The starting design was a 69-residue minibinder that could not be placed with confidence on its target, a PC4/YdbC family ssDNA-binding protein from Bacillota. No experiment stands behind the structures or binding outcomes described here; all are predictions.

Target sequence: MKNMKDFSWKVVEPLGNFSDEHQKYTKELNVISWNGAKPIYDIRGWRTDENGIKHPLKGLSLKKEELIALRDILQALDLGV

Starting sequence: SRPVIVELRFTQDNENGGRTVERRVFAEVEDDLETVRILRIEGAEDNAATESNDFYEFVKENAIEEARQ

Predicted starting complex, target first:
């Protein structure tokens, strides 16, 4: 009997695109459900194919506390802008 | 090491309906039943979704399950 496994993702809420250098590739912060699980914050790259479908690349899921910690780290940086 | 095949159905739910693609992942599971190496993936013309770390963890879990059987 064939044992087919389901791998799925759904962007529940787009939050922001912080990359605009490549039309095909983006870097985004979203709320995502992986495999039907409870939605979670997520930072990752995406690639848009010829049909306009986005595919997830490497990234990290973040708990709210981890996102807050990241915010605090970023606020402390001197990026000269 | 044990060669295994994990057959997957990818679903992207980006509108009111999903798009489904089937893929076959060829992998090896080491004798410790914890280390998995993906050898190749068949069934799609690009591998962008397969570069996600969430995909790797999903394959690892299922490959180890296959190797135990």
């Amino acid at each position: 009997m064939k044992n087919m496994k389901d791998f799925s993702w759904k962007v529940v809420e787009p939050l922001g695109n912080f990359s605009d250098e490549h039309q095909k590739y983006t870097k985004e912060l979203n709320v995502i459900s992986w495999n039907g699980a409870k939605p979670i914050y997520d930072i990752r790259g995406w690639r848009t194919d010829e049909n306009g479908i986005k595919h997830p690349l490497k990234g990290l899921s973040l708990k709210k506390e981890e996102l807050i910690a990241l915010r605090d780290i970023l606020q402390a940086l001197d990026l000269g802008v | 090491s044990r060669p295994v095949i994990v057959e997957l159905r990818f679903t992207q739910d980006n509108e009111n309906g999903g798009r489904t693609v089937e893929r076959r992942v060829f992998a090896e599971v080491e004798d410790d039943l914890e280390t998995v190496r993906i050898l190749r993936i068949e069934g799609a013309e690009d591998n962008a979704a397969t570069e996600s770390n969430d995909f790797y963890e999903f394959v690892k879990e299922n490959a180890i399950e296959e190797a135990r059987q």

Each design was made from, and compared with, the best one so far, called the template.

## Design 1: S52K

Taken on its own, S52K was predicted to disfavor binding. It put a long, positive side chain in place of a small loop serine, but neither version had a reliable pose to explain the loss.

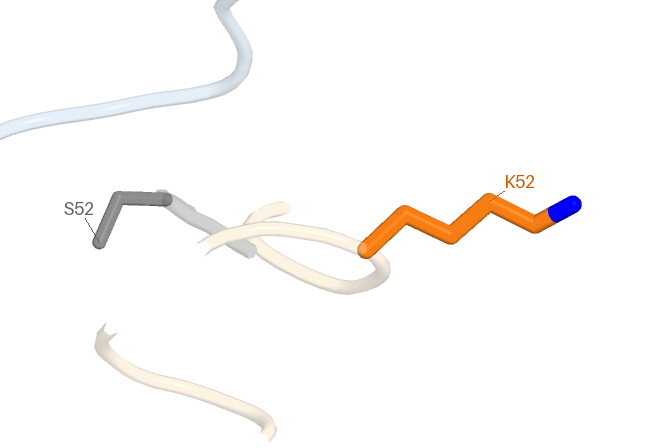
S52K, with the old binder laid onto the new pose, the old side chain gray and the new orange; target residues, otherwise blue, are too distant to be drawn. Each close-up shows one of several predicted models, with close polar atoms joined by dashes; the description keeps to bonds found in a majority of the models.

## Design 2: F58V

Once F58V was made, the modelled interaction was undermined. The pose remained uncertain, although valine offers less surface than phenylalanine and generally suits a helical position like this one less well.

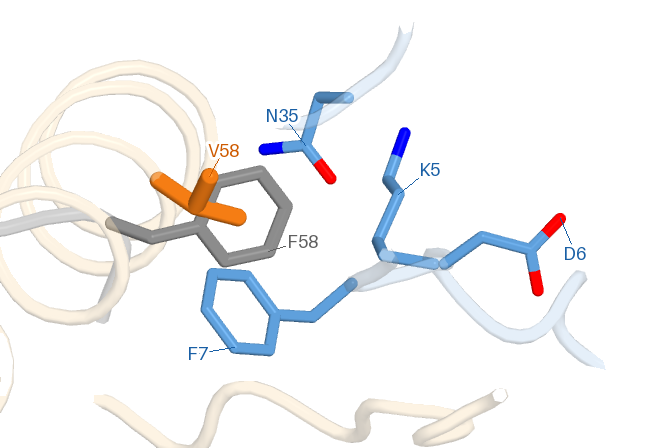
F58V, with target Lys5, Asp6, Phe7 and Asn35.

## Design 3: E51V

The predicted affinity of the E51V variant came out behind the template's. The change removed a negative charge from a loop, again without a dependable pose to interpret.

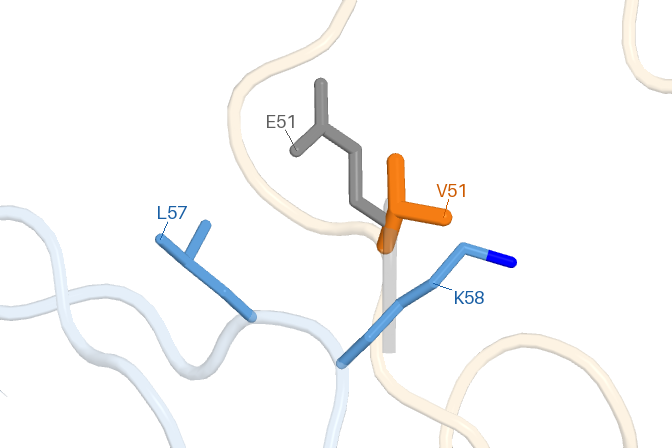
E51V, with target Leu57 and Lys58.

## Design 4: F10I

With F10I, the binder was expected to bind far better, and this design became the template. A confident pose emerged, with Ile10, in the binder's first strand, lying against target Phe7 and Trp9. Isoleucine favors strands and may have fitted beside these rings more easily than the bulkier phenylalanine.

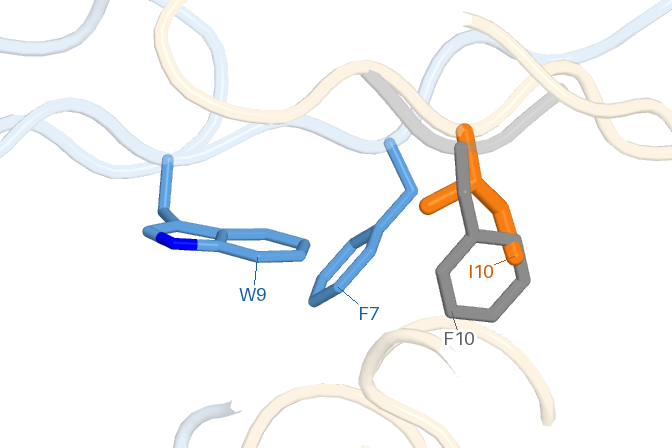
F10I, with target Phe7 and Trp9.

## Design 5: E15L

For E15L, the computed verdict was improved binding, and the change was kept. In the binder's loop, Glu15 had formed a salt bridge with target Lys10. Leucine instead rested against target Ser8, Trp9 and Lys10, making a backbone hydrogen bond with Trp9.

The strand pairing also slid by four residues. Backbone bonds to target Lys5 and Phe7 passed from binder Glu7 and Arg9 to Thr11 and Asp13. This alignment apparently outweighed an electrostatic cost, as target Asp6 lost its salt bridge with binder Arg9 and now lay near the like-charged Asp13.

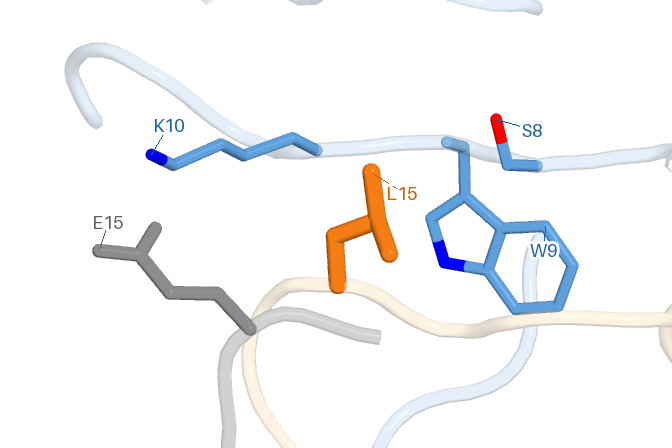
E15L, with target Ser8, Trp9 and Lys10 and the old binder laid onto the new pose.

## Design 6: D13L and N53Q

According to the prediction, D13L and N53Q together made the binder worse at holding the target. Binder Leu13 kept the strand's backbone bonds and removed the like charge beside target Asp6. In the binder's helix, however, Gln53 lost the hydrogen bond from Asn53 to the backbone of target Gly59, and Ala49 in the preceding loop left target Trp9. Neither change could be blamed alone.

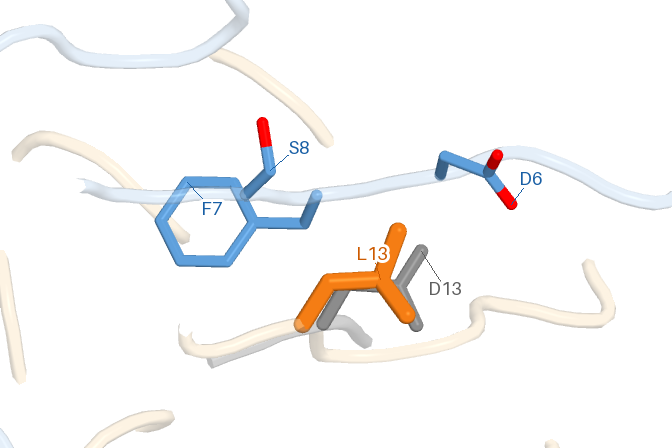
D13L, with target Asp6, Phe7 and Ser8.

## Design 7: N16S and D46P

Taken together, the loop changes N16S and D46P were predicted to disfavor binding strongly. Binder Ser16 still bonded to the backbone of target Val11 but lost asparagine's packing against Lys10 and Val11. Binder Asp46 had only grazed target Arg47, and proline made no lasting contact. Lost packing, a constrained loop or both may have been responsible.

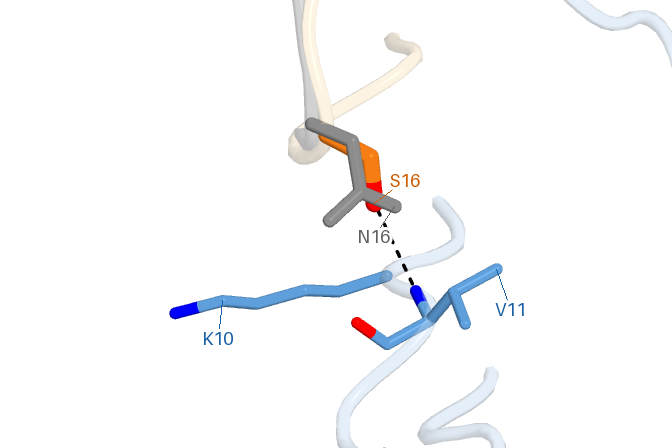
N16S, with target Lys10 and Val11.

## Design 8: F55M

Once F55M was made, the modelled interaction was severely undermined. Both side chains reached target Phe7 from the helix, but binder Ala49 lost target Trp9 and Pro56, and binder Asn14 lost its bond to the backbone of target Lys54. A new contact between binder Arg19 and target Ile53 did not compensate. The rigid ring may have braced the interface better than flexible methionine.

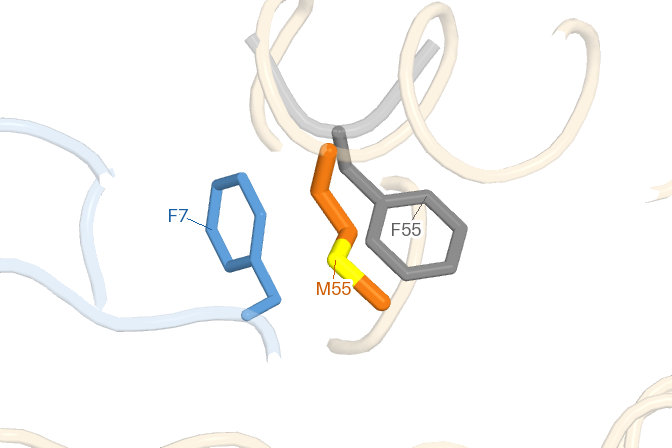
F55M, with target Phe7.

## Design 9: D54P

The predicted affinity of the D54P variant came out about even with the template, which was retained. Proline kept aspartate's contacts with target Phe7 and Trp34 but lost the salt bridge to target Arg44. Its suitability near the start of a helix may have offset that loss.

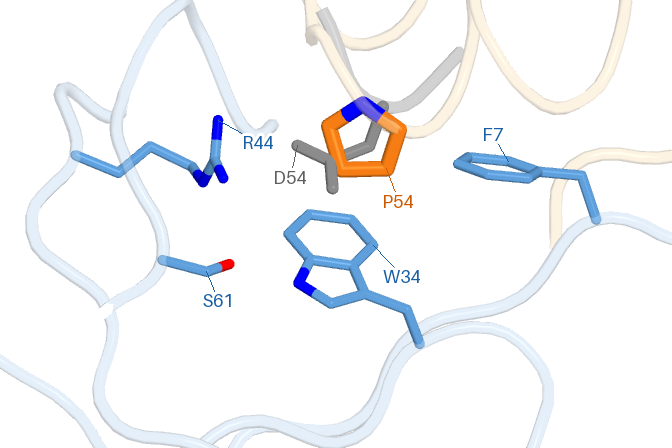
D54P, with target Phe7, Trp34, Arg44 and Ser61.

## Design 10: D46F

With D46F, the binder was expected to bind worse. Aspartate had brushed target Arg47, whereas the ring found no steady partner. Binder Asn14 and Ala49 lost the same contacts as with F55M, suggesting a disturbance beyond the changed position.

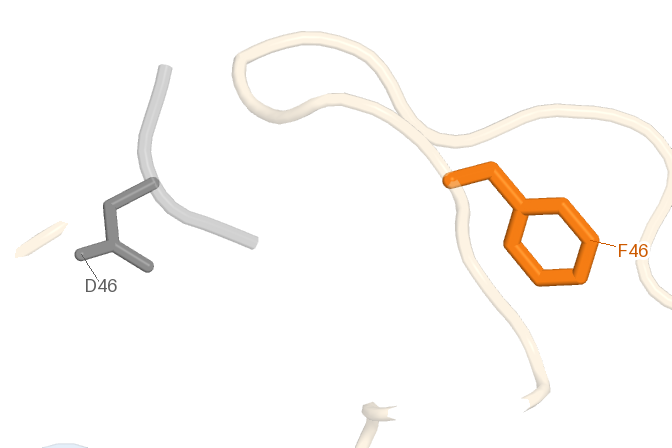
D46F, with the old binder laid onto the new pose and no target residue near enough to draw.

## Design 11: D46E and F58M

For D46E with F58M, the computed verdict was greatly weakened binding, and the pose became unreliable. Binder Phe58 had nestled against target Lys5, Asp6, Phe7 and Asn35, while Asp46 was peripheral. Loss of the ring was a plausible cause, consistent with F58V, but every design altering position 46 had also fared worse.

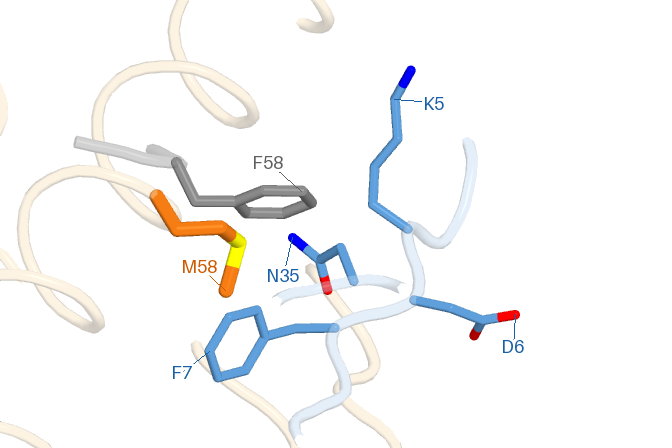
F58M, with target Lys5, Asp6, Phe7 and Asn35.

## Design 12: L15V

According to the prediction, L15V made the binder worse at holding the target. Valine preserved the backbone bond to target Trp9 and the packing against Trp9 and Lys10, but no longer reached Ser8. Leucine's extra length probably mattered.

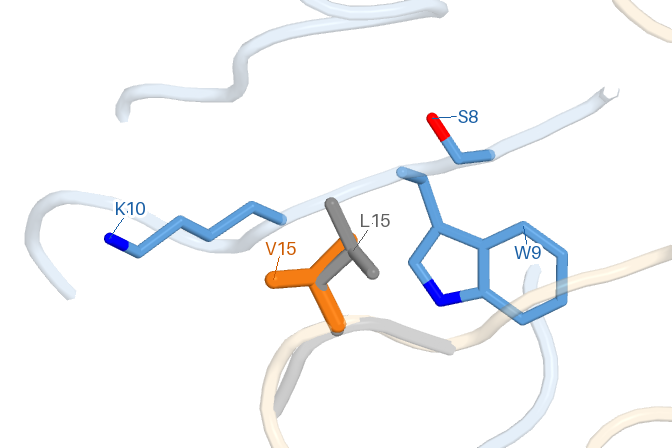
L15V, with target Ser8, Trp9 and Lys10.

## Design 13: D13T and A49G

Taken together, D13T and A49G were predicted to favor binding, and both entered the template. Binder Thr13 gave up packing against target Ser8 but kept the backbone bonds to Phe7 and Trp9, placing a neutral, strand-favoring side chain near Asp6. Binder Gly49 only skimmed target Trp9 and Pro56, where alanine had packed, while binder Glu51 gained a salt bridge with target Arg47. Charge relief and loop flexibility may each have helped.

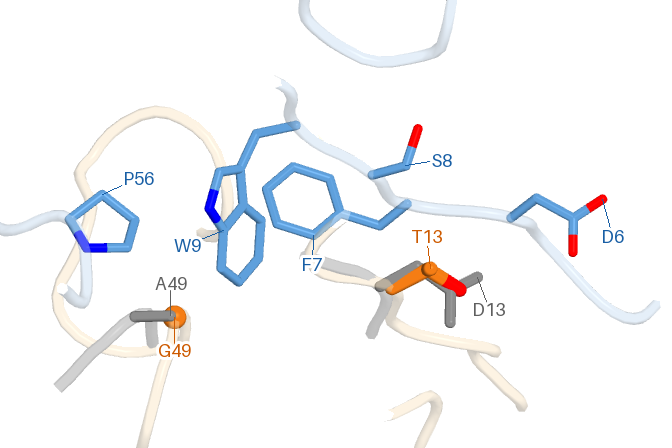
D13T and A49G, with target Asp6, Phe7, Ser8, Trp9 and Pro56.

## Design 14: Y56E

Once Y56E was made, the modelled interaction stayed about as strong as the template's, and the change was not kept. Tyrosine at this helix position had no steady contact, whereas glutamate formed a salt bridge with target Lys58. Such pairs often barely repay the cost of shedding water.

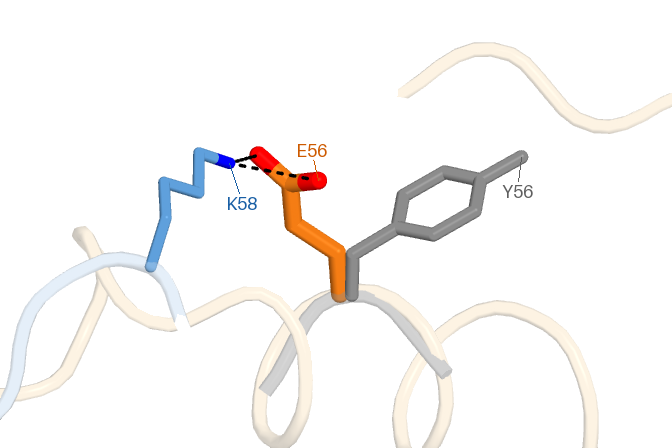
Y56E, with target Lys58.

## Design 15: I10Y and D54E

The predicted affinity of the variant with I10Y and D54E came out about even, leaving the template unchanged. Binder Ile10 by now scarcely met the target, while tyrosine packed against target Lys5. Binder Glu54 kept aspartate's contacts with target Phe7, Trp34 and Arg44 but approached the negative Asp42. Elsewhere, binder Thr11 gained a hydrogen bond to target Asp6, and binder Phe58 lost target Asn35. Gains and losses may have cancelled.

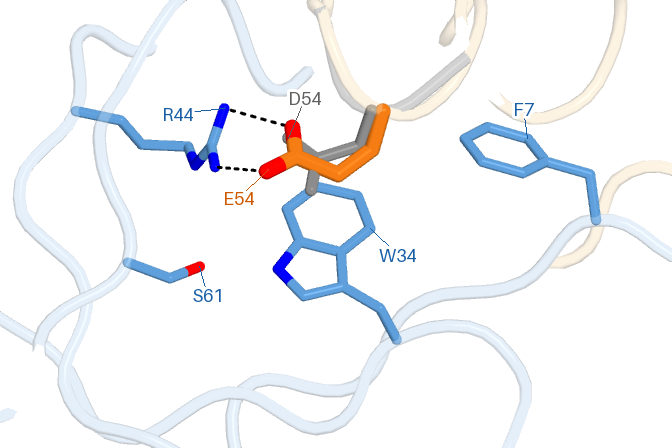
D54E, with target Phe7, Trp34, Arg44 and Ser61.

## Design 16: G17A and D54E

With G17A and D54E, the binder was expected to bind better, and both were kept. In the binder's loop, Ala17 reached target Ile53, where glycine had made no stable contact. Glu54 behaved as in the preceding design, and binder Asn53 gained a hydrogen bond to target Arg44. The added methyl group was a plausible contributor, but neither change was tested alone.

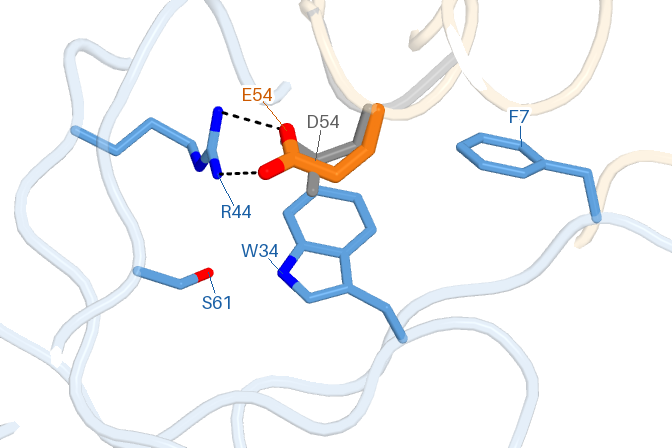
D54E, with target Phe7, Trp34, Arg44 and Ser61.

## What the predictions favored

Design 16 was the best overall, carrying F10I, D13T, E15L, G17A, A49G and D54E. It had a confident interface and was predicted to bind far better than the start.

Final sequence: SRPVIVELRITQTNLNAGRTVERRVFAEVEDDLETVRILRIEGAEDNAGTESNEFYEFVKENAIEEARQ

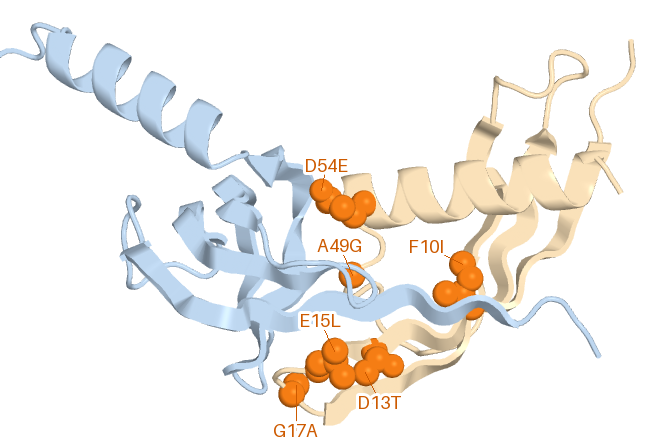
The final complex, with the target pale blue, the binder pale orange and side chains differing from the start as orange spheres.

The predictions favored a binder whose residues 9 to 15 paired, backbone to backbone, with target Lys5, Phe7 and Trp9. Isoleucine at binder position 10 established a pose, though tyrosine was later tolerated alongside D54E. Leucine outperformed glutamate and valine at 15, and the best design had neutral threonine at 13, asparagine at 16 and small, nonpolar alanine at 17.

On the binder's helix, the models favored aromatic rings at 55 and 58 against target Phe7. Nearby, binder Asn53 supplied hydrogen bonds, and acidic residues at 51 and 54 met target Arg47 and Arg44, although the latter bridge appeared dispensable. The predictions argued against replacing either ring, shortening Leu15, putting valine at 51 or lysine at 52, or disturbing loop residue Asp46, despite its minimal contact with the target.